Q: How does a nanobody grip a helical surface where hydrophobic side chains lie among glutamines and charges of both signs? The target is a bacterial YlxR domain-containing protein.

Target sequence: MGAKKGPRPKHVPQRTCVGCREVLAKRGLIRIVRTDGGVQLDKTGKLAGRGAYLHDKRSCWEKAIQRGSLARNLKIELTETDQANLIKWMDELPAEDGSTGA

Starting nanobody: QVQLVETGGGLVQPGGSLRLSCTASGFLIRAFIMNWVRQAPGKGLEWLSRINGLSGSTKYADSVKGRFTISRDNAKNTLYLQMNSLQPDDTAVYFCARGHDDDNTDPDEFDSWGQGTQVTVSS

A model of the two together, with the target as the first chain:
């Protein structure tokens, strides 16, 4: 098809959720940052360091922790302390609606 | 530094019960999929059961369903296998192993193993 000059695209940053692997706009994603002291929850998006993103839903966190995709994306090994913190933060997420049906 | 240590094996009569324990160090069992696997004399590895540490969901091989129960105590970082109605065919070395996927029961995919504990069912 011929090139048609449409409206200039909006610059929308996109990130992959390391749990479900979907590429989405950053809206609804929680950033986890690797630091020298372990992983941290980056509530502002402004912490320096290598980051990974997760949806704010438990199923994404479970996959990222258990399958190791968070550790791989951050290029670290998760310590017991990191694991405990990640589980704590996952447990603080709002309950998922489990009635989405078939 | 990841380590799994099984205990609780022994000699039991047919129809008897045993509870196996597996204590983990270097990682939290709640963060992973924990599995029980056995190896009967002269046989290959047989996957038996797993528990998802985060969801608590369980699955069992048909050969043990209804007789064996997997559970854990997150505070003690310990996995359990309650084995009831034991028969001579249950004689084996029993291992716990760390996995990463609810639906992957292939022992080749487990990345940490204990040394195993012997269970012998004999009259």
């Amino acid at each position: 098809m011929g090139a048609k000059k449409g409206p200039r695209p909006k610059h929308v940053p996109q990130r992959t959720c390391v749990g479900c692997r979907e590429v989405l706009a950053k809206r609804g994603l929680i950033r986890i940052v690797r630091t020298d002291g372990g992983v941290q929850l980056d509530k502002t998006g402004k912490l320096a360091g290598r980051g990974a993103y997760l949806h704010d839903k438990r199923s994404c966190w479970e996959k990222a922790i258990q399958r190791g995709s968070l550790a791989r994306n951050l290029k670290i090994e998760l310590t017991e302390t990191d694991q405990a913190n990640l589980i704590k933060w996952m447990d603080e997420l709002p309950a998922e609606d489990g009635s989405t049906g078939a | 530094q990841v380590q799994l240590v099984e205990t609780g094996g022994g000699l039991v009569q047919p129809g008897g019960s045993l509870r196996l324990s597996c204590t983990a160090s270097g990682f939290l069992i709640r963060a992973f999929i924990m599995n029980w696997v056995r190896q009967a004399p002269g046989k290959g590895l047989e996957w038996l059961s797993r528990i998802n540490g985060l969801s608590g969901s369980t699955k069992y091989a048909d050969s043990v369903k209804g007789r064996f129960t997997i559970s854990r105590d997150n505070a003690k970082n310990t996995l359990y296998l309650q084995m009831n109605s034991l028969q001579p065919d249950d004689t084996a070395v029993y291992f716990c192993a760390r996995g990463h996927d609810d639906d992957n029961t292939d022992p080749d995919e487990f990345d940490s193993w204990g040394q195993g504990t012997q269970v012998t069912v004999s009259s």

A: It has to cover the nonpolar patches while accommodating the polar groups around them. Every structure and binding outcome here comes from computation, not experiment. Numbering is sequential along each chain and follows no antibody scheme.

At the start, the binder's CDR1 loop lies along target Glu80, Gln83, Ala84, Ile87 and Asp91. CDR2 reaches target Glu62, Gln66, Ile87 and Met90, while CDR3 meets Gln66 and Arg67. Each variant is built on the best design so far, the incumbent, and compared with it.

Q: What does Leu54Asp + Ser55Asp do in CDR2?

A: It ranks far worse, and no reliable bound arrangement emerges. In the incumbent, Leu54 rests against target Glu62, Gln66, Ile87 and Met90 and makes a backbone hydrogen bond to Arg58; binder Ser55 has no consistent partner. A carboxylate probably suits that partly hydrophobic, partly acidic patch poorly, though the two mutations are not separated.

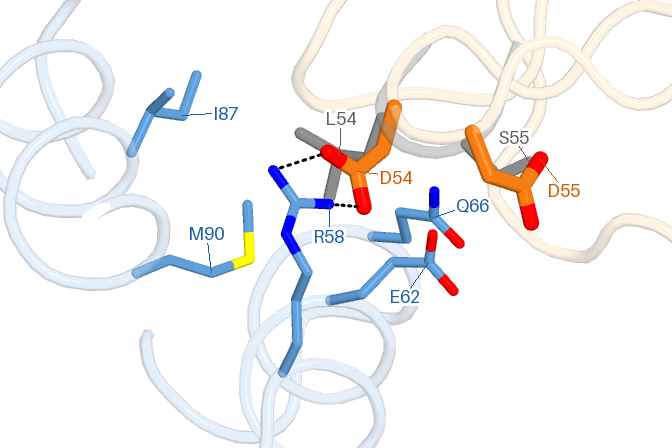
Leu54Asp + Ser55Asp, with old side chains in gray, new ones in orange, and target Arg58, Glu62, Gln66, Ile87 and Met90 in blue. In every panel, a dashed line is a polar contact in that particular model; the text goes by what most predictions agree on, which may be fewer bonds.

Q: And Phe27Tyr + Ile33Asp in CDR1?

A: The modelled interface deteriorates sharply, and the binder cannot be placed with confidence. Beforehand, Phe27 makes a backbone hydrogen bond to target Glu80, and Ile33 grazes target Gln66. Tyrosine could keep a backbone bond, so the cost of stripping water from aspartate is the likelier culprit.

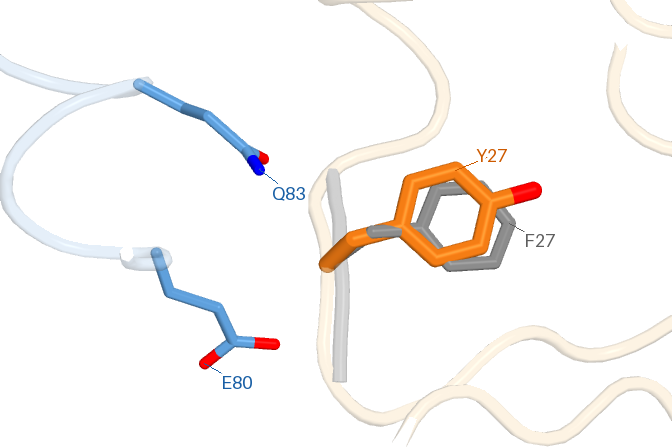
Phe27Tyr beside target Glu80 and Gln83.

Q: How does Phe32Tyr + His100Asn fare?

A: It ranks worse. In CDR1, either ring at position 32 only brushes target Gln66 and Gln83. In CDR3, His100 hydrogen-bonds to the backbone of target Gln66, whereas the shorter asparagine hardly reaches Gln66 or Arg67. That loss may outweigh a new contact between binder Leu54 and target Ile65.

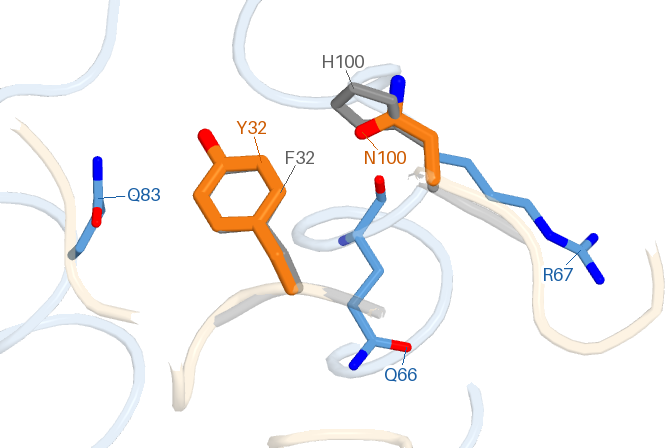
Phe32Tyr + His100Asn with target Gln66, Arg67 and Gln83.

Q: What about reversing a CDR3 charge with Asp101Arg?

A: This is predicted to strengthen binding, and it becomes the incumbent. Asp101 forms a salt bridge with target Arg67; Arg101 instead lies against that residue, despite their like charges. Exposed salt bridges often contribute little, and arginines can pack through their long chains and flat guanidinium groups, so the added contact plausibly outweighs the repulsion.

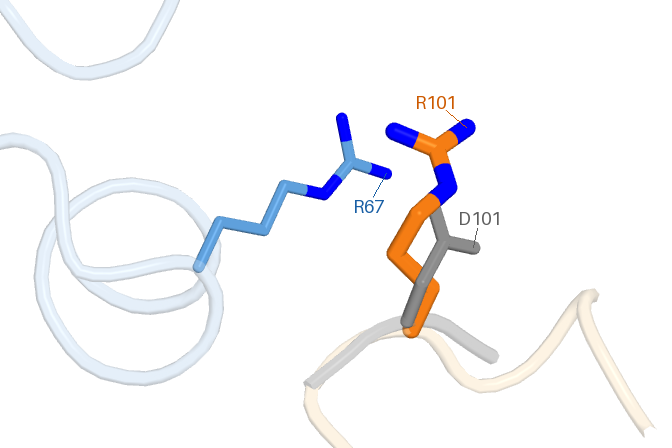
Asp101Arg beside target Arg67.

Q: What follows from Gly26Asn + Arg101Gly?

A: The modelled interface deteriorates. Glycine at 101 has no side chain to lay against target Arg67. In CDR1, Asn26 only skims target Glu80, and the backbone hydrogen bonds from binder positions 26 and 27 both disappear, perhaps because they depend on glycine's conformational freedom. Either mutation could be responsible.

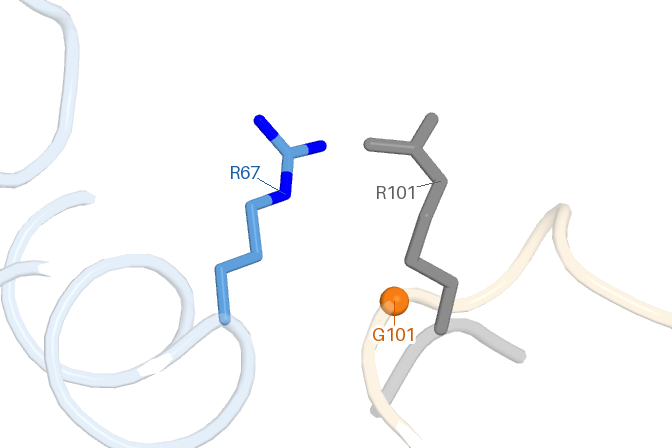
Arg101Gly beside target Arg67.

Q: Where does Ile33Tyr + Asp102Glu rank?

A: Worse than the incumbent. Tyr33 gains both packing and a hydrogen bond with target Gln66, while CDR3 position 102 has no regular partner either way. However, binder Arg101 loses its packing against target Arg67, and Leu54 its backbone bond to target Arg58. The bulky ring may gain locally while shifting the other loops.

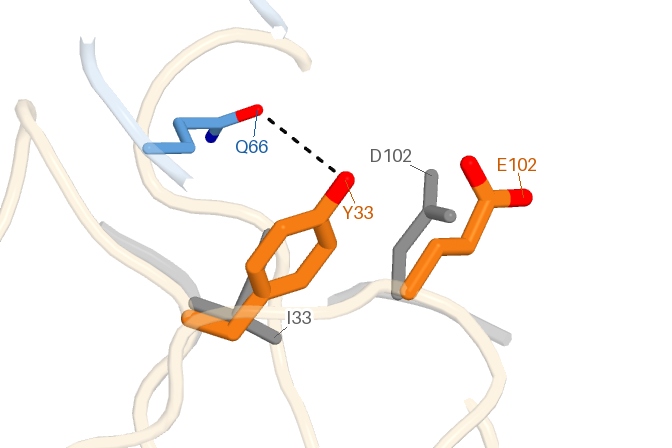
Ile33Tyr + Asp102Glu with target Gln66.

Q: And Arg101Asp + Asp102Glu?

A: The pair is predicted to weaken binding. Asp101 recovers its salt bridge with target Arg67 but gives up the packing, and Glu102 makes no lasting contact. This fits the idea that covering Arg67 matters more than matching its charge.

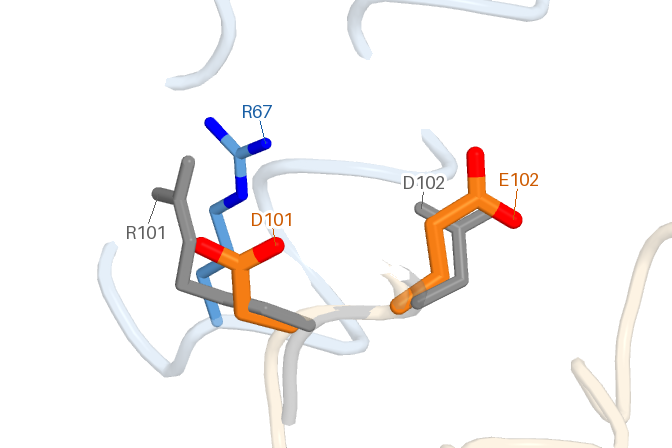
Arg101Asp + Asp102Glu with target Arg67.

Q: What does Ile33Thr do alone?

A: It ranks worse. Both side chains merely graze target Gln66, so the local contact explains little. Elsewhere, binder Gly26 and Phe27 lose their backbone bonds to target Glu80, as does Leu54 to target Arg58. Isoleucine's nonpolar bulk may help hold the loops in position.

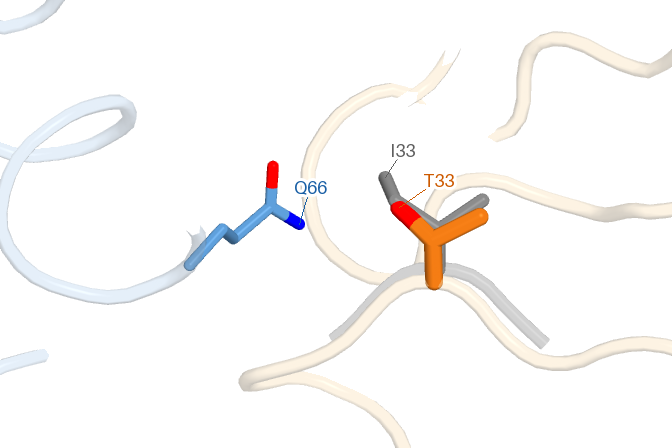
Ile33Thr beside target Gln66.

Q: How about Phe27Asn + Ala31Phe, both in CDR1?

A: Predicted binding weakens. Phe31 reaches target Ile65, Gln83, Ile87 and Met90 and makes a backbone bond to Gln66, and binder Phe32 and Ile33 gain packing too. But Asn27 loses the backbone bond to target Glu80, Leu28 leaves target Ala84, Arg30 loses its salt bridge to target Asp91, and Leu54 its bond to target Arg58. The loop seems to settle differently, giving up more than it gains.

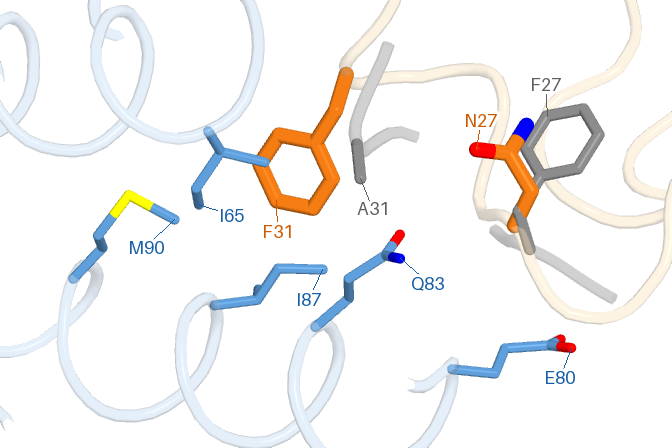
Phe27Asn + Ala31Phe with target Ile65, Glu80, Gln83, Ile87 and Met90.

Q: What happens with Arg101His?

A: It ranks about the same, so Arg101 stays. Histidine also lies against target Arg67 and adds a hydrogen bond to it, while binder Leu54 loses its backbone bond to target Arg58. Position 101 apparently needs a side chain that can pack there more than it needs a full positive charge.

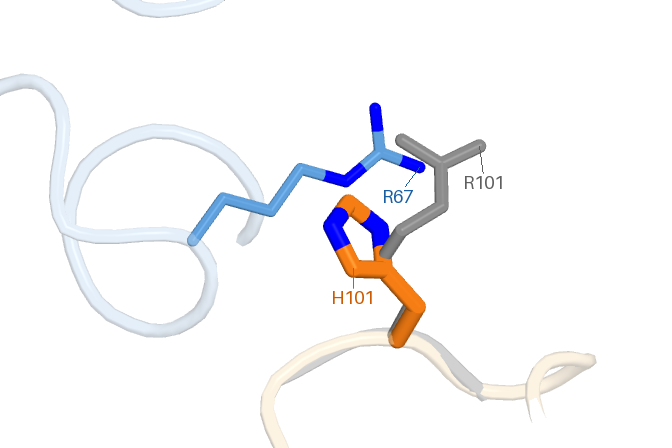
Arg101His beside target Arg67.

Q: And Asn52Ser in CDR2?

A: The modelled interface deteriorates. Asn52 hydrogen-bonds to target Gln66, which serine seems too short to reach. Binder Leu54 also loses its packing against Gln66 and its bond to target Arg58. Binder Ile33 gains contact with Gln66 and Arg30 moves away from the like-charged Arg58, evidently without compensating.

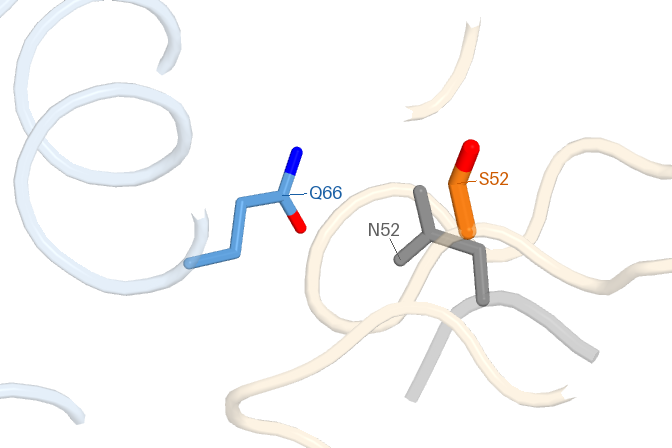
Asn52Ser beside target Gln66.

Q: What comes of Phe27Tyr + Asp106Asn?

A: It ranks better, and both mutations carry forward. Tyr27 keeps the backbone bond to target Glu80, and CDR3 position 106 has no stable target contact before or after. Binder Phe32 and Ile33 now settle against target Gln66, although Leu54 loses its bond to target Arg58. The benefit looks indirect and cannot be assigned to either mutation. It also points to Ile33Asp as the problem in the earlier pairing with Phe27Tyr.

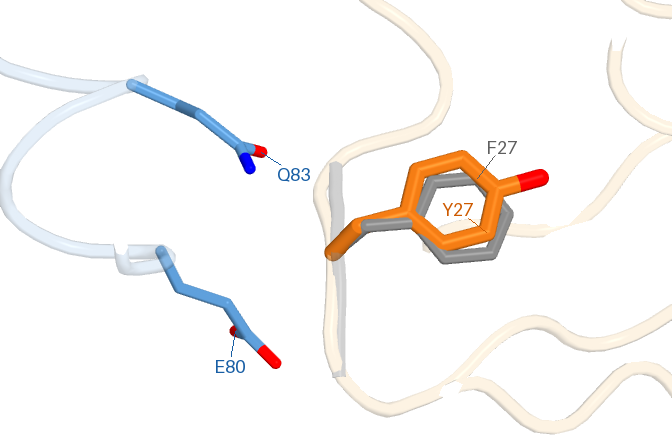
Phe27Tyr with target Glu80 and Gln83.

Q: How does Ile33Thr behave on this incumbent?

A: Again it ranks worse. Here Ile33 sits against target Gln66, and the smaller, more polar threonine leaves only a glancing contact. The same result in two backgrounds suggests that isoleucine's size and nonpolar character suit this position.

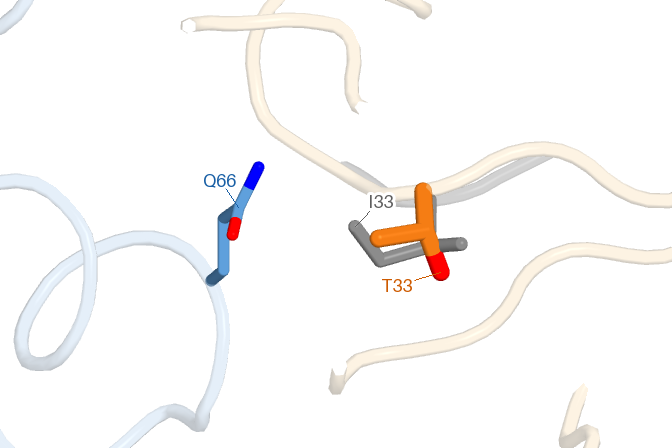
Ile33Thr with target Gln66.

Q: What about Leu28Arg + His100Asp?

A: Binding is predicted to weaken greatly, with no dependable model of the complex. In the incumbent's CDR1, Leu28 nestles against target Glu80, Gln83 and Ala84 and makes a backbone bond to Gln83, while His100 bonds to the backbone of target Gln66. Introducing charges at both positions probably disturbs two anchors at once, though their shares are unknown.

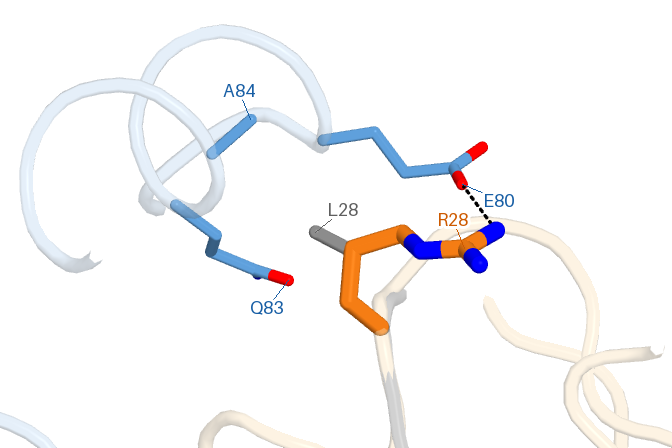
Leu28Arg with target Glu80, Gln83 and Ala84.

Q: And Arg30Met + His100Glu?

A: This variant ranks far worse. In CDR1, Met30 preserves the packing against target Ile87 but cannot form arginine's salt bridge to target Asp91. Glu100 leans on target Arg67 and loses the bond to the Gln66 backbone. Binder Ala31 also leaves target Gln83, though Leu54 regains its bond to target Arg58. The two lost polar links are the likely cause.

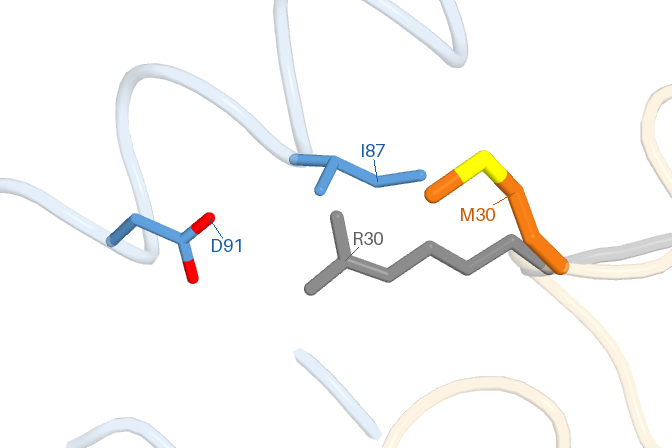
Arg30Met with target Ile87 and Asp91.

Q: What does Thr58Ile + Asp108Gly do, in the binder's CDR2 and CDR3?

A: The modelled interface improves, making this the incumbent. Neither position engages the target consistently, before or after. Elsewhere, binder Ala31 gains a backbone bond to target Gln66, Leu54 reaches target Ile65, and Arg30 no longer sits near the positive charge of target Arg58. A change in loop shape is plausible, but the contacts do not reveal which mutation matters or how.

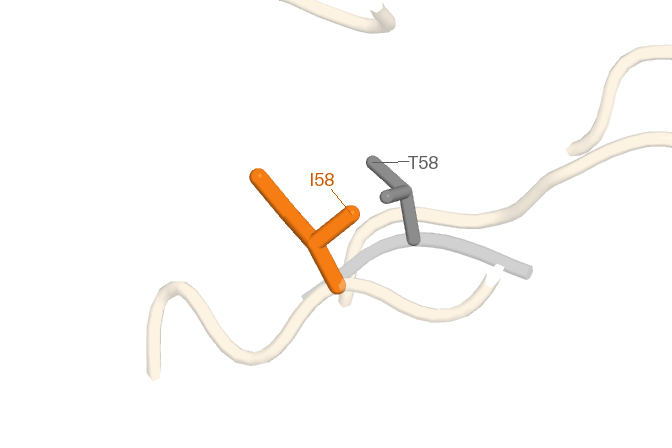
Thr58Ile on the binder, with no target residue close enough to draw.

Q: Which design is best overall?

A: The one carrying Phe27Tyr + Thr58Ile + Asp101Arg + Asp106Asn + Asp108Gly. It ranks far better than the start, and its interface is predicted with confidence.

Final sequence: QVQLVETGGGLVQPGGSLRLSCTASGYLIRAFIMNWVRQAPGKGLEWLSRINGLSGSIKYADSVKGRFTISRDNAKNTLYLQMNSLQPDDTAVYFCARGHRDDNTNPGEFDSWGQGTQVTVSS

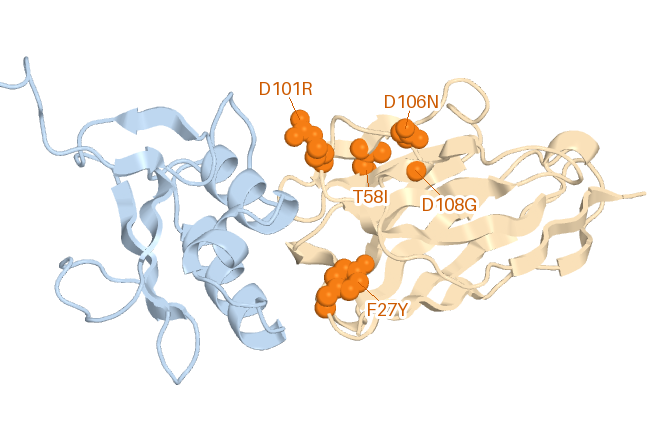
The final complex, with the target in pale blue, the binder in pale orange, and side chains that differ from the start as orange spheres.

Q: So what does this target want from a binder?

A: The predictions favor two hydrophobic anchors: Leu28 against target Glu80, Gln83 and Ala84, and Leu54 in the patch around target Ile65, Ile87 and Met90. In CDR1, they favor Gly26 and an aromatic residue at 27, with backbone bonds to target Glu80, and Arg30 bridging to target Asp91.

Target Gln66 is the hub, with hydrogen bonds to binder Ala31, Asn52 and His100 and packing from Phe32 and Ile33. Beside target Arg67, an arginine or histidine that packs from position 101 is preferred to a salt-bridging aspartate.

The predictions disfavor threonine at 33 and serine at 52. They also argue against acids at 33, 54 or 100 and arginine at 28, although that evidence comes from paired mutations. Variants with large rings at 31 or 33 add contacts yet rank worse, so a new contact is best judged by what the rest of the interface loses. Every improvement removes a CDR3 aspartate, hinting that a less acidic loop suits this site.